The target is a HEAT repeat domain-containing protein from an unclassified Streptomyces, possibly a single domain of it.

Target sequence: MRDGDLLPEITRALLSLAEAPDADVRGEAAAALAGSPDRTPAVADALAVLLGEDNQLVRLEAAYGLALRDDPRTAEAIERVGPLGDGFEHDPRVDGLWRWRWRNGNSPGE

Starting nanobody, numbered sequentially along the chain: QVQLVETGGGLVQPGGSLRLSCTASGFTLGDYVTTWYRQAPGKQRELVAVILRRTSAANYTDSVRGRFTISRDNTKNMVYLQMNSLKPEDTAVYYCNVQLSDSWGQGTQVTVSS

Predicted starting complex, target first:
Amino acid sequence: MRDGDLLPEITRALLSLAEAPDADVRGEAAAALAGSPDRTPAVADALAVLLGEDNQLVRLEAAYGLALRDDPRTAEAIERVGPLGDGFEHDPRVDGLWRWRWRNGNSPGE
Amino acid sequence: QVQLVETGGGLVQPGGSLRLSCTASGFTLGDYVTTWYRQAPGKQRELVAVILRRTSAANYTDSVRGRFTISRDNTKNMVYLQMNSLKPEDTAVYYCNVQLSDSWGQGTQVTVSS
């Protein structure tokens, strides 16, 4: 039995937590979904919904997760994160978004 | 080397309780979403419970909801599965794992005999 067969069960559990009433729980679920090896559209769609969260760090997780999937919504996602303050110079998520933009230097809407 | 160790299994009567423990060597469990799985003889491994990192918010498969509780103690680098109201169908080898890991422990056997 391969661990990939368990992935849909884990994804369903995390997607449910991403809709929890507690915003902190939704944010942690966002981080778990972003880092998941599940590359199905259900995860990408959930990350796109999470771009609407009030918490900028949750929006950053969602954008990073879309970038890891090379999702066509990534350019818009970066705009939805908004300006980041000091302290993000070496954030691996920010580095990942910059790397994505470098690879997609003529991205739509840029 | 990275290892996961499950303990706390045993033989118990229906309606009884057991507490399983999951610990890791070589890394901090509290940095990961942690899951419990189980595999009954002749069946596929299935999800039992999941716990998030900071909030410790949890979700469960329907067959155990209300009877099992996943929890963590980061000071001990441990995740637990409290199993109450055990039924014969809970008989399985139980495994813990972290999200994205190919590392599995040997598991711990839970036997609920009528």

All structures and effects on binding described here come from computation rather than experiment.

The first mutant, L52F in CDR2, is predicted to diminish binding sharply. In the starting design, binder Leu52 rests against Leu17 and Glu28, both in target helices. With phenylalanine, the complex cannot be modelled reliably, so its contacts are unknown. The rigid ring may be too bulky for a space that suits leucine.

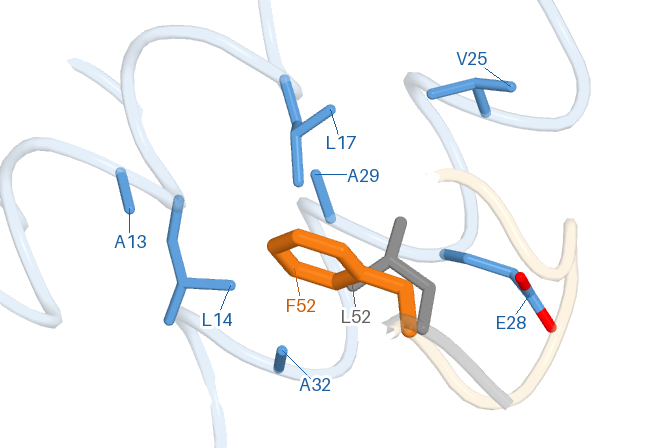
L52F laid onto the starting pose near target Leu17 and Glu28, with the old side chain gray, the new one orange and target residues blue. Throughout, dashed lines are the polar contacts of just the one model drawn; only those that persist from model to model count as bonds in the text.

Q99S in CDR3 leaves computed binding about the same. Binder Gln99 forms a hydrogen bond to the backbone of target Ala32, whereas the shorter serine makes no lasting contact. That bond appears to contribute little.

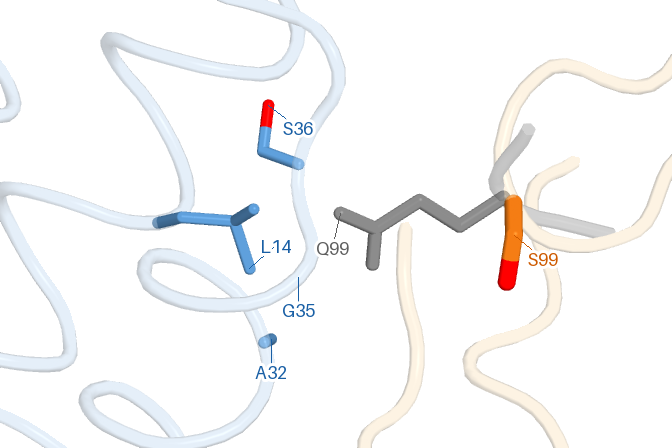
Q99S near target Leu14, Ala32 and Ser36.

With V33S in CDR1, predicted affinity holds steady. Both side chains only graze target Ala32. Elsewhere, binder Arg53 gains a salt bridge to target Glu61, while binder Arg54 loses its backbone hydrogen bond to target Glu28 and binder Thr55 loses contact with target Asp24 and Val25. These shifts may offset each other.

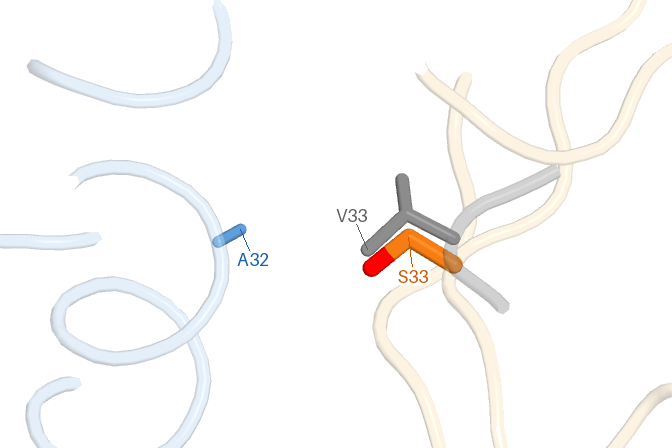
V33S beside target Ala32.

S101D in CDR3 also makes no real difference to computed binding. Binder Ser101 just brushes Asp3 in a target loop, and the aspartate has no consistent partner, so little is gained or lost.

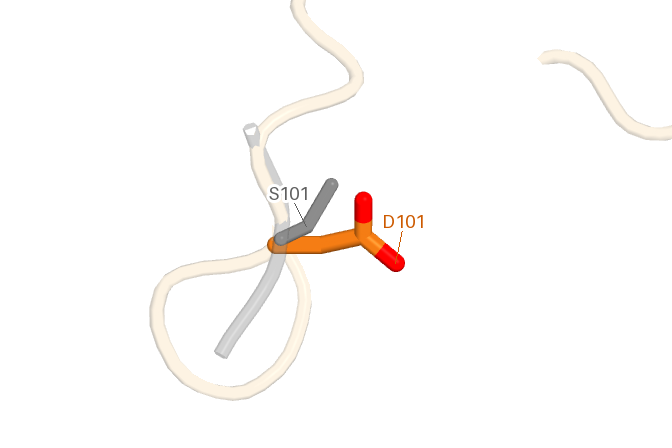
S101D, with no target residue close enough to draw.

Predicted affinity is similarly unmoved by D102H in CDR3. The mutation removes a negative charge near target Asp3, but only trades a faint contact with that residue for a faint one with target Arg2.

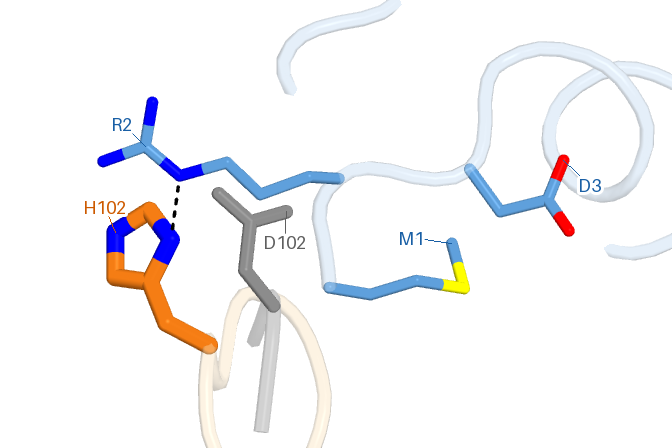
D102H near target Met1, Arg2 and Asp3.

Combining R53K, T55N, N59D and D102L makes computed binding go far down. In CDR2, binder Thr55 lies against target Asp24, Val25 and Glu28; asparagine keeps the hydrogen bonds to Glu28 but loses the other two residues. Binder Asn59 hydrogen-bonds to the backbone of target Ala13 and touches Ala13 and Leu17, while aspartate retains only Leu17. A carboxylate cannot donate a hydrogen bond to a backbone carbonyl as an amide can. Binder Lys53 remains marginal, and Leu102 has no stable contact. The losses at 55 and 59 are plausible causes, though neither is isolated.

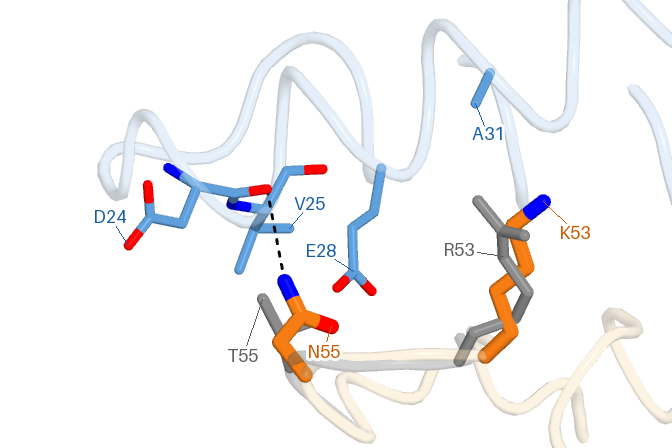
T55N and R53K near target Asp24, Val25, Glu28 and Ala31.

L100Q in CDR3 has no appreciable effect on predicted affinity. Binder Leu100 lies against the target loop at Ser36 and Pro37, and glutamine keeps only Pro37. A hydrophobic side chain seems unnecessary here.

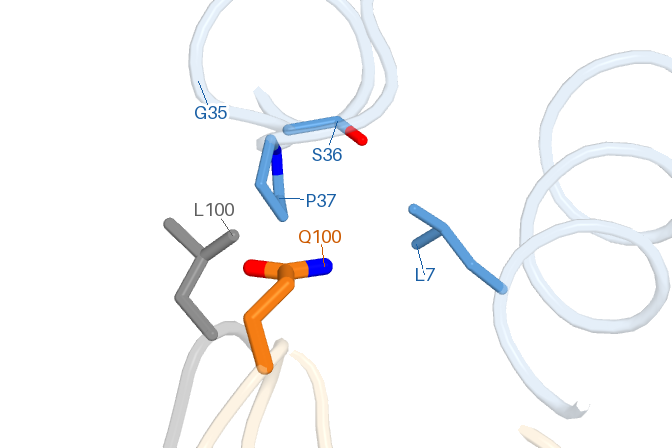
L100Q beside target Ser36 and Pro37.

Computed binding stays level with R54M in CDR2. Like binder Arg54, methionine leans against target Glu28 and preserves the backbone hydrogen bond to it. The positive charge appears dispensable, even beside an acidic residue.

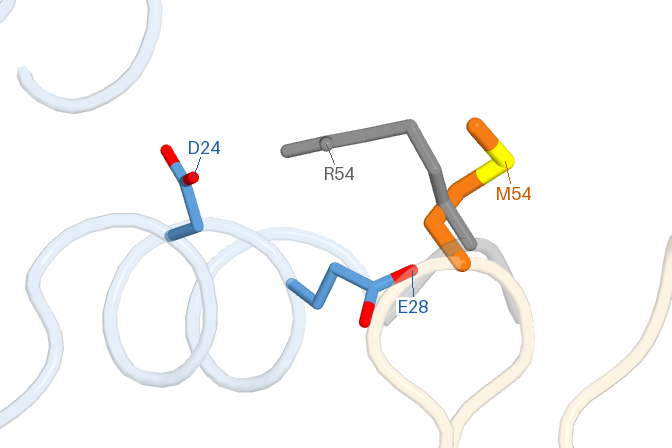
R54M near target Asp24 and Glu28.

The mutant carrying L29F, R53K, Q99L and D102N is predicted to boost binding. Binder Leu99 gives up glutamine's hydrogen bond to target Ala32 and instead meets target Ile10, a natural hydrophobic partner. Binder Lys53 forms a backbone hydrogen bond to target Glu28, which arginine only skimmed. Binder position 29 in CDR1 has no regular target contact before or after, and Asn102 loses the faint one with target Asp3. The new contacts could explain the gain, but no single mutation can be credited. All four are carried forward in the best design so far.

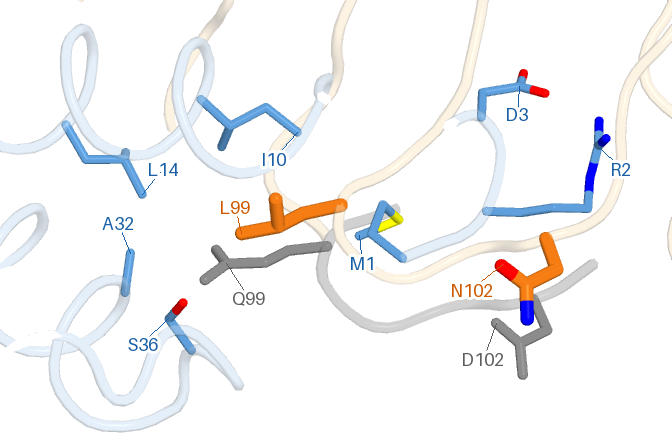
Q99L and D102N near target Asp3, Ile10, Leu14 and Ala32.

Adding T34M in CDR1 makes predicted affinity rise again. Neither threonine nor methionine engages the target, so the contacts do not explain the gain. This position usually points into a nanobody's core, where methionine might support the binding loops better. T34M joins the best design so far.

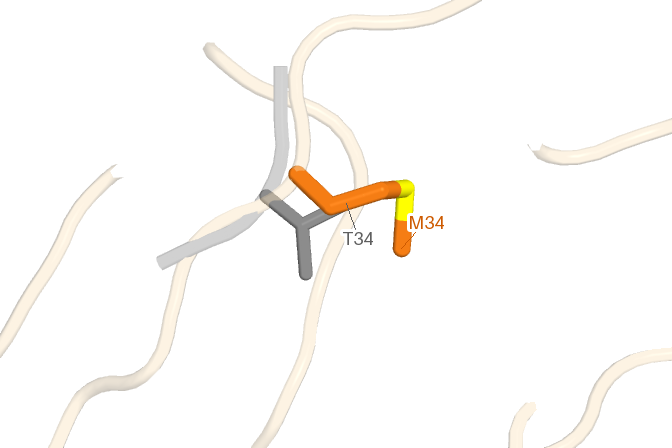
T34M, with no target residue within drawing range.

Computed binding goes down when R54Y, L99W, L100E and N102M are introduced together. Binder Tyr54 keeps the backbone hydrogen bond to target Glu28 and rests against it, while binder Thr55 loses its packing there. Binder Trp99 extends from target Ile10 to Ser36 and Pro37. Binder Leu100 now touches target Ile10 and Pro37, but its glutamate replacement only skims the target's Gly35, Ser36 and Pro37. Binder Met102 stays out of contact. Looser packing at 55 and 100 may be responsible, and the mutations are not kept.

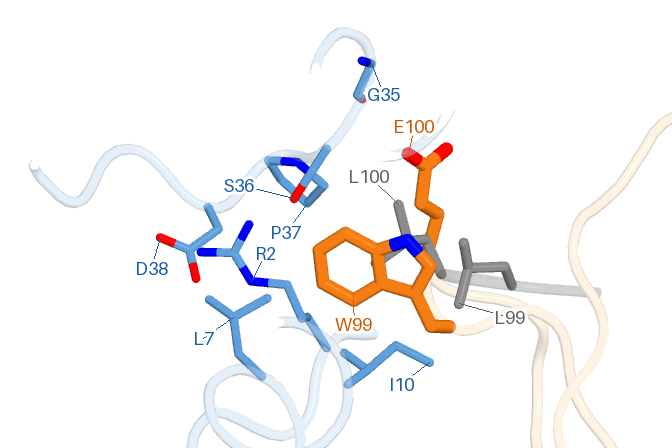
L99W and L100E near target Ile10, Gly35, Ser36 and Pro37.

S56G in CDR2 leaves predicted affinity essentially unchanged. Serine and glycine both make only a glancing contact with target Glu28, suggesting that the hydroxyl does little at the interface.

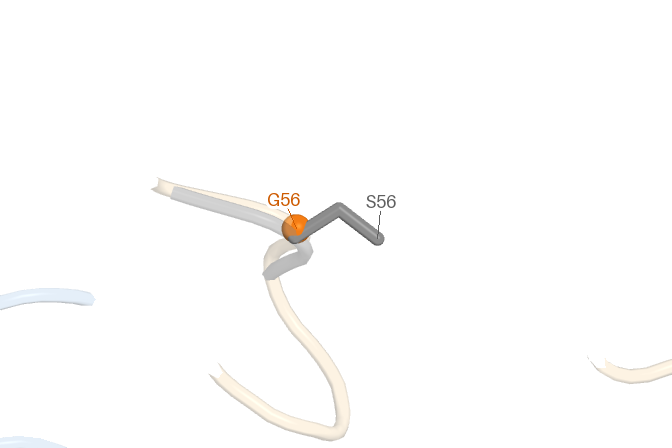
S56G, with no target residue near enough to show.

On its own, L99W is neutral for computed binding. Tryptophan keeps leucine's contact with target Ile10 and adds target Leu14, Ala32 and Ser36, while binder Leu52 picks up target Ala29. There seems to be room for a large ring, but the wider contact brings no predicted benefit.

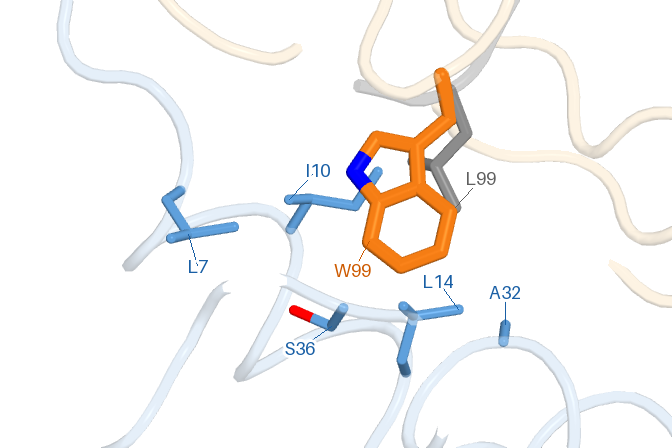
L99W among target Ile10, Leu14, Ala32 and Ser36.

L100M likewise yields about the same predicted affinity. The flexible methionine retains target Ile10 and Pro37 and also reaches target Leu7 and Ser36. Extra hydrophobic contact at this loop apparently adds little.

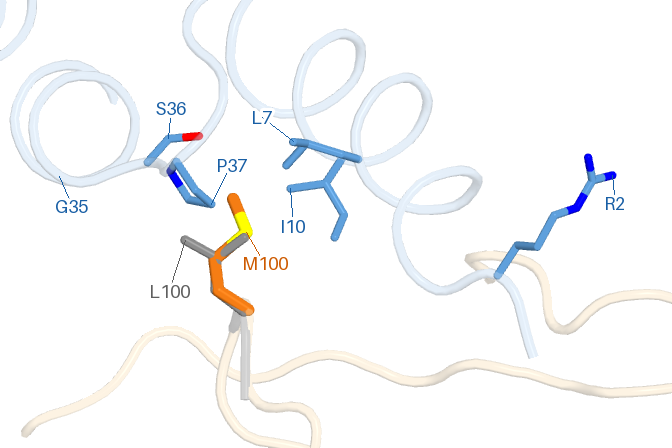
L100M near target Leu7, Ile10, Ser36 and Pro37.

With L100E alone, computed binding stays much as it is. Glutamate loses target Ile10 but hydrogen-bonds to target Ser36 and lies against Ser36 and Pro37. Since L99W is also tolerated alone, the earlier drop with both present probably involves R54Y, N102M or an interaction among the mutations.

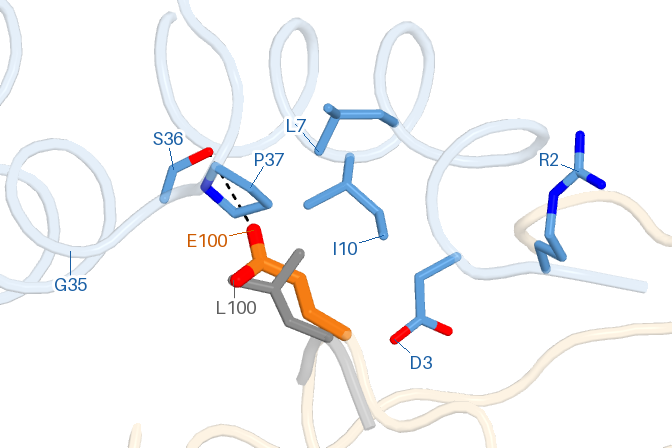
L100E near target Ile10, Ser36 and Pro37.

Predicted affinity falls with T55F. Phenylalanine still touches target Asp24 and Glu28 and keeps the backbone hydrogen bond, but it loses target Val25 and the side-chain hydrogen bond to Glu28. Threonine probably suits this spot because it offers a hydroxyl for the acid and a methyl for the valine. Asparagine here also loses Val25. Thr55 stays.

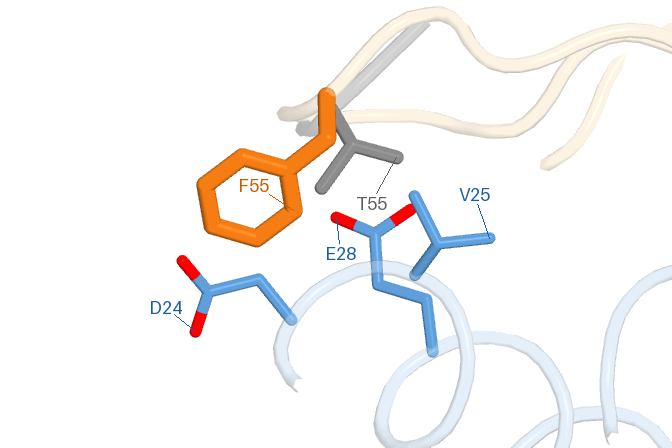
T55F beside target Asp24, Val25 and Glu28.

Together, A57P, L99I, L100M and N102G are predicted to diminish binding greatly. The contacts offer no clear reason. Binder Pro57 in CDR2 touches target Val25 as alanine does, binder Ile99 keeps target Ile10 and adds Leu14, Met100 repeats the contacts it makes alone, and Gly102 has no steady partner. L100M is neutral by itself, so suspicion falls on the others or on their combination. Proline, glycine and the branched isoleucine all alter backbone preferences and might disturb the loops.

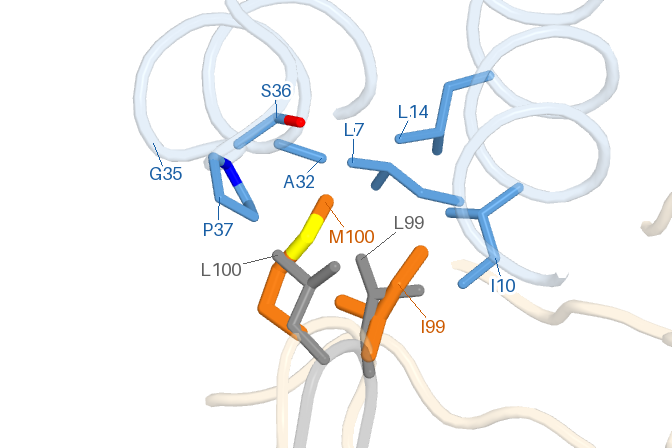
L100M and L99I near target Leu7, Ile10, Leu14 and Pro37.

Removing a side chain with L100G leaves computed binding about level. Glycine loses the contacts with target Ile10 and Pro37 and makes no stable new ones, further suggesting that binder Leu100 contributes little on balance.

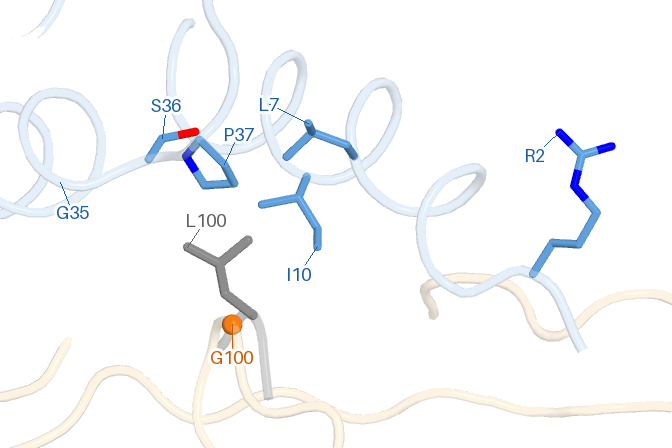
L100G near target Ile10 and Pro37.

With L100N, predicted affinity rises, and the mutation is kept. Asparagine retains target Pro37 and loses target Ile10, so the contacts do not account for the gain. Polarity alone is an unlikely reason, since glutamate and, on the starting design, glutamine are neutral. The short amide may favor a useful CDR3 conformation.

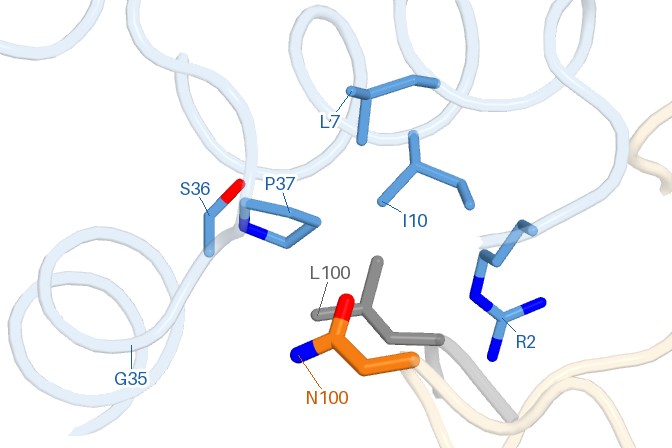
L100N near target Ile10, Ser36 and Pro37.

The best design overall carries L29F, T34M, R53K, Q99L, L100N and D102N. Its predicted affinity is far above that of the start, and its interface is modelled with confidence.

Final sequence: QVQLVETGGGLVQPGGSLRLSCTASGFTFGDYVMTWYRQAPGKQRELVAVILKRTSAANYTDSVRGRFTISRDNTKNMVYLQMNSLKPEDTAVYYCNVLNSNSWGQGTQVTVSS

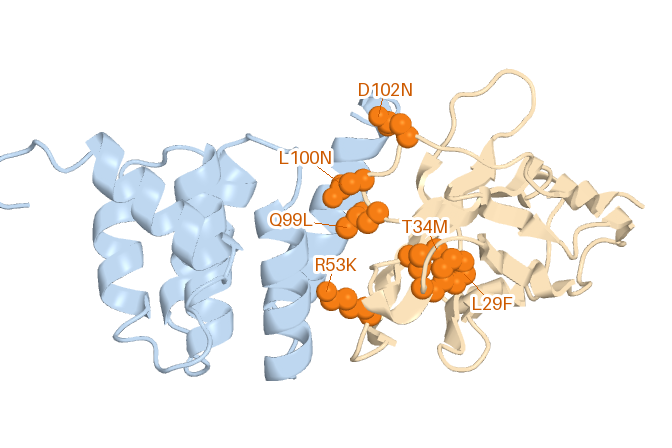
The final complex, with the target pale blue, the binder pale orange and side chains that differ from the start as orange spheres.

Against this target, the predictions favor a CDR2 that fits closely against the helices around target Leu17, Val25 and Glu28. That means leucine at binder position 52, threonine at 55 and a preserved backbone hydrogen bond from 54 to target Glu28. Binder Ala57 against target Val25 and Asn59 bonded to the target Ala13 backbone are worth retaining, although each is changed only alongside other mutations.

The binder's framework, never mutated here, supplies another part of the modelled interface. Its Tyr37, Leu47 and Trp104 cover the hydrophobic target residues Leu6 and Ile10, and Leu47 makes a backbone hydrogen bond to target Glu9. Binder Gln44 hydrogen-bonds to target Asp5, and binder Arg45 forms a salt bridge with target Asp3. Binder Glu46 remains close to the like-charged target Glu9.

In CDR3, the predictions favor asparagine at 100 beside target Pro37 and are consistent with a hydrophobic residue at 99 facing target Ile10, where leucine is enough. Away from the interface they favor methionine at 34. Binder positions 33, 56, 101 and 102 tolerate the single mutations tried. They argue against phenylalanine at 52 or 55, suggest caution with aspartate at 59 or proline at 57, and show no benefit from larger CDR3 side chains that merely touch more of the target.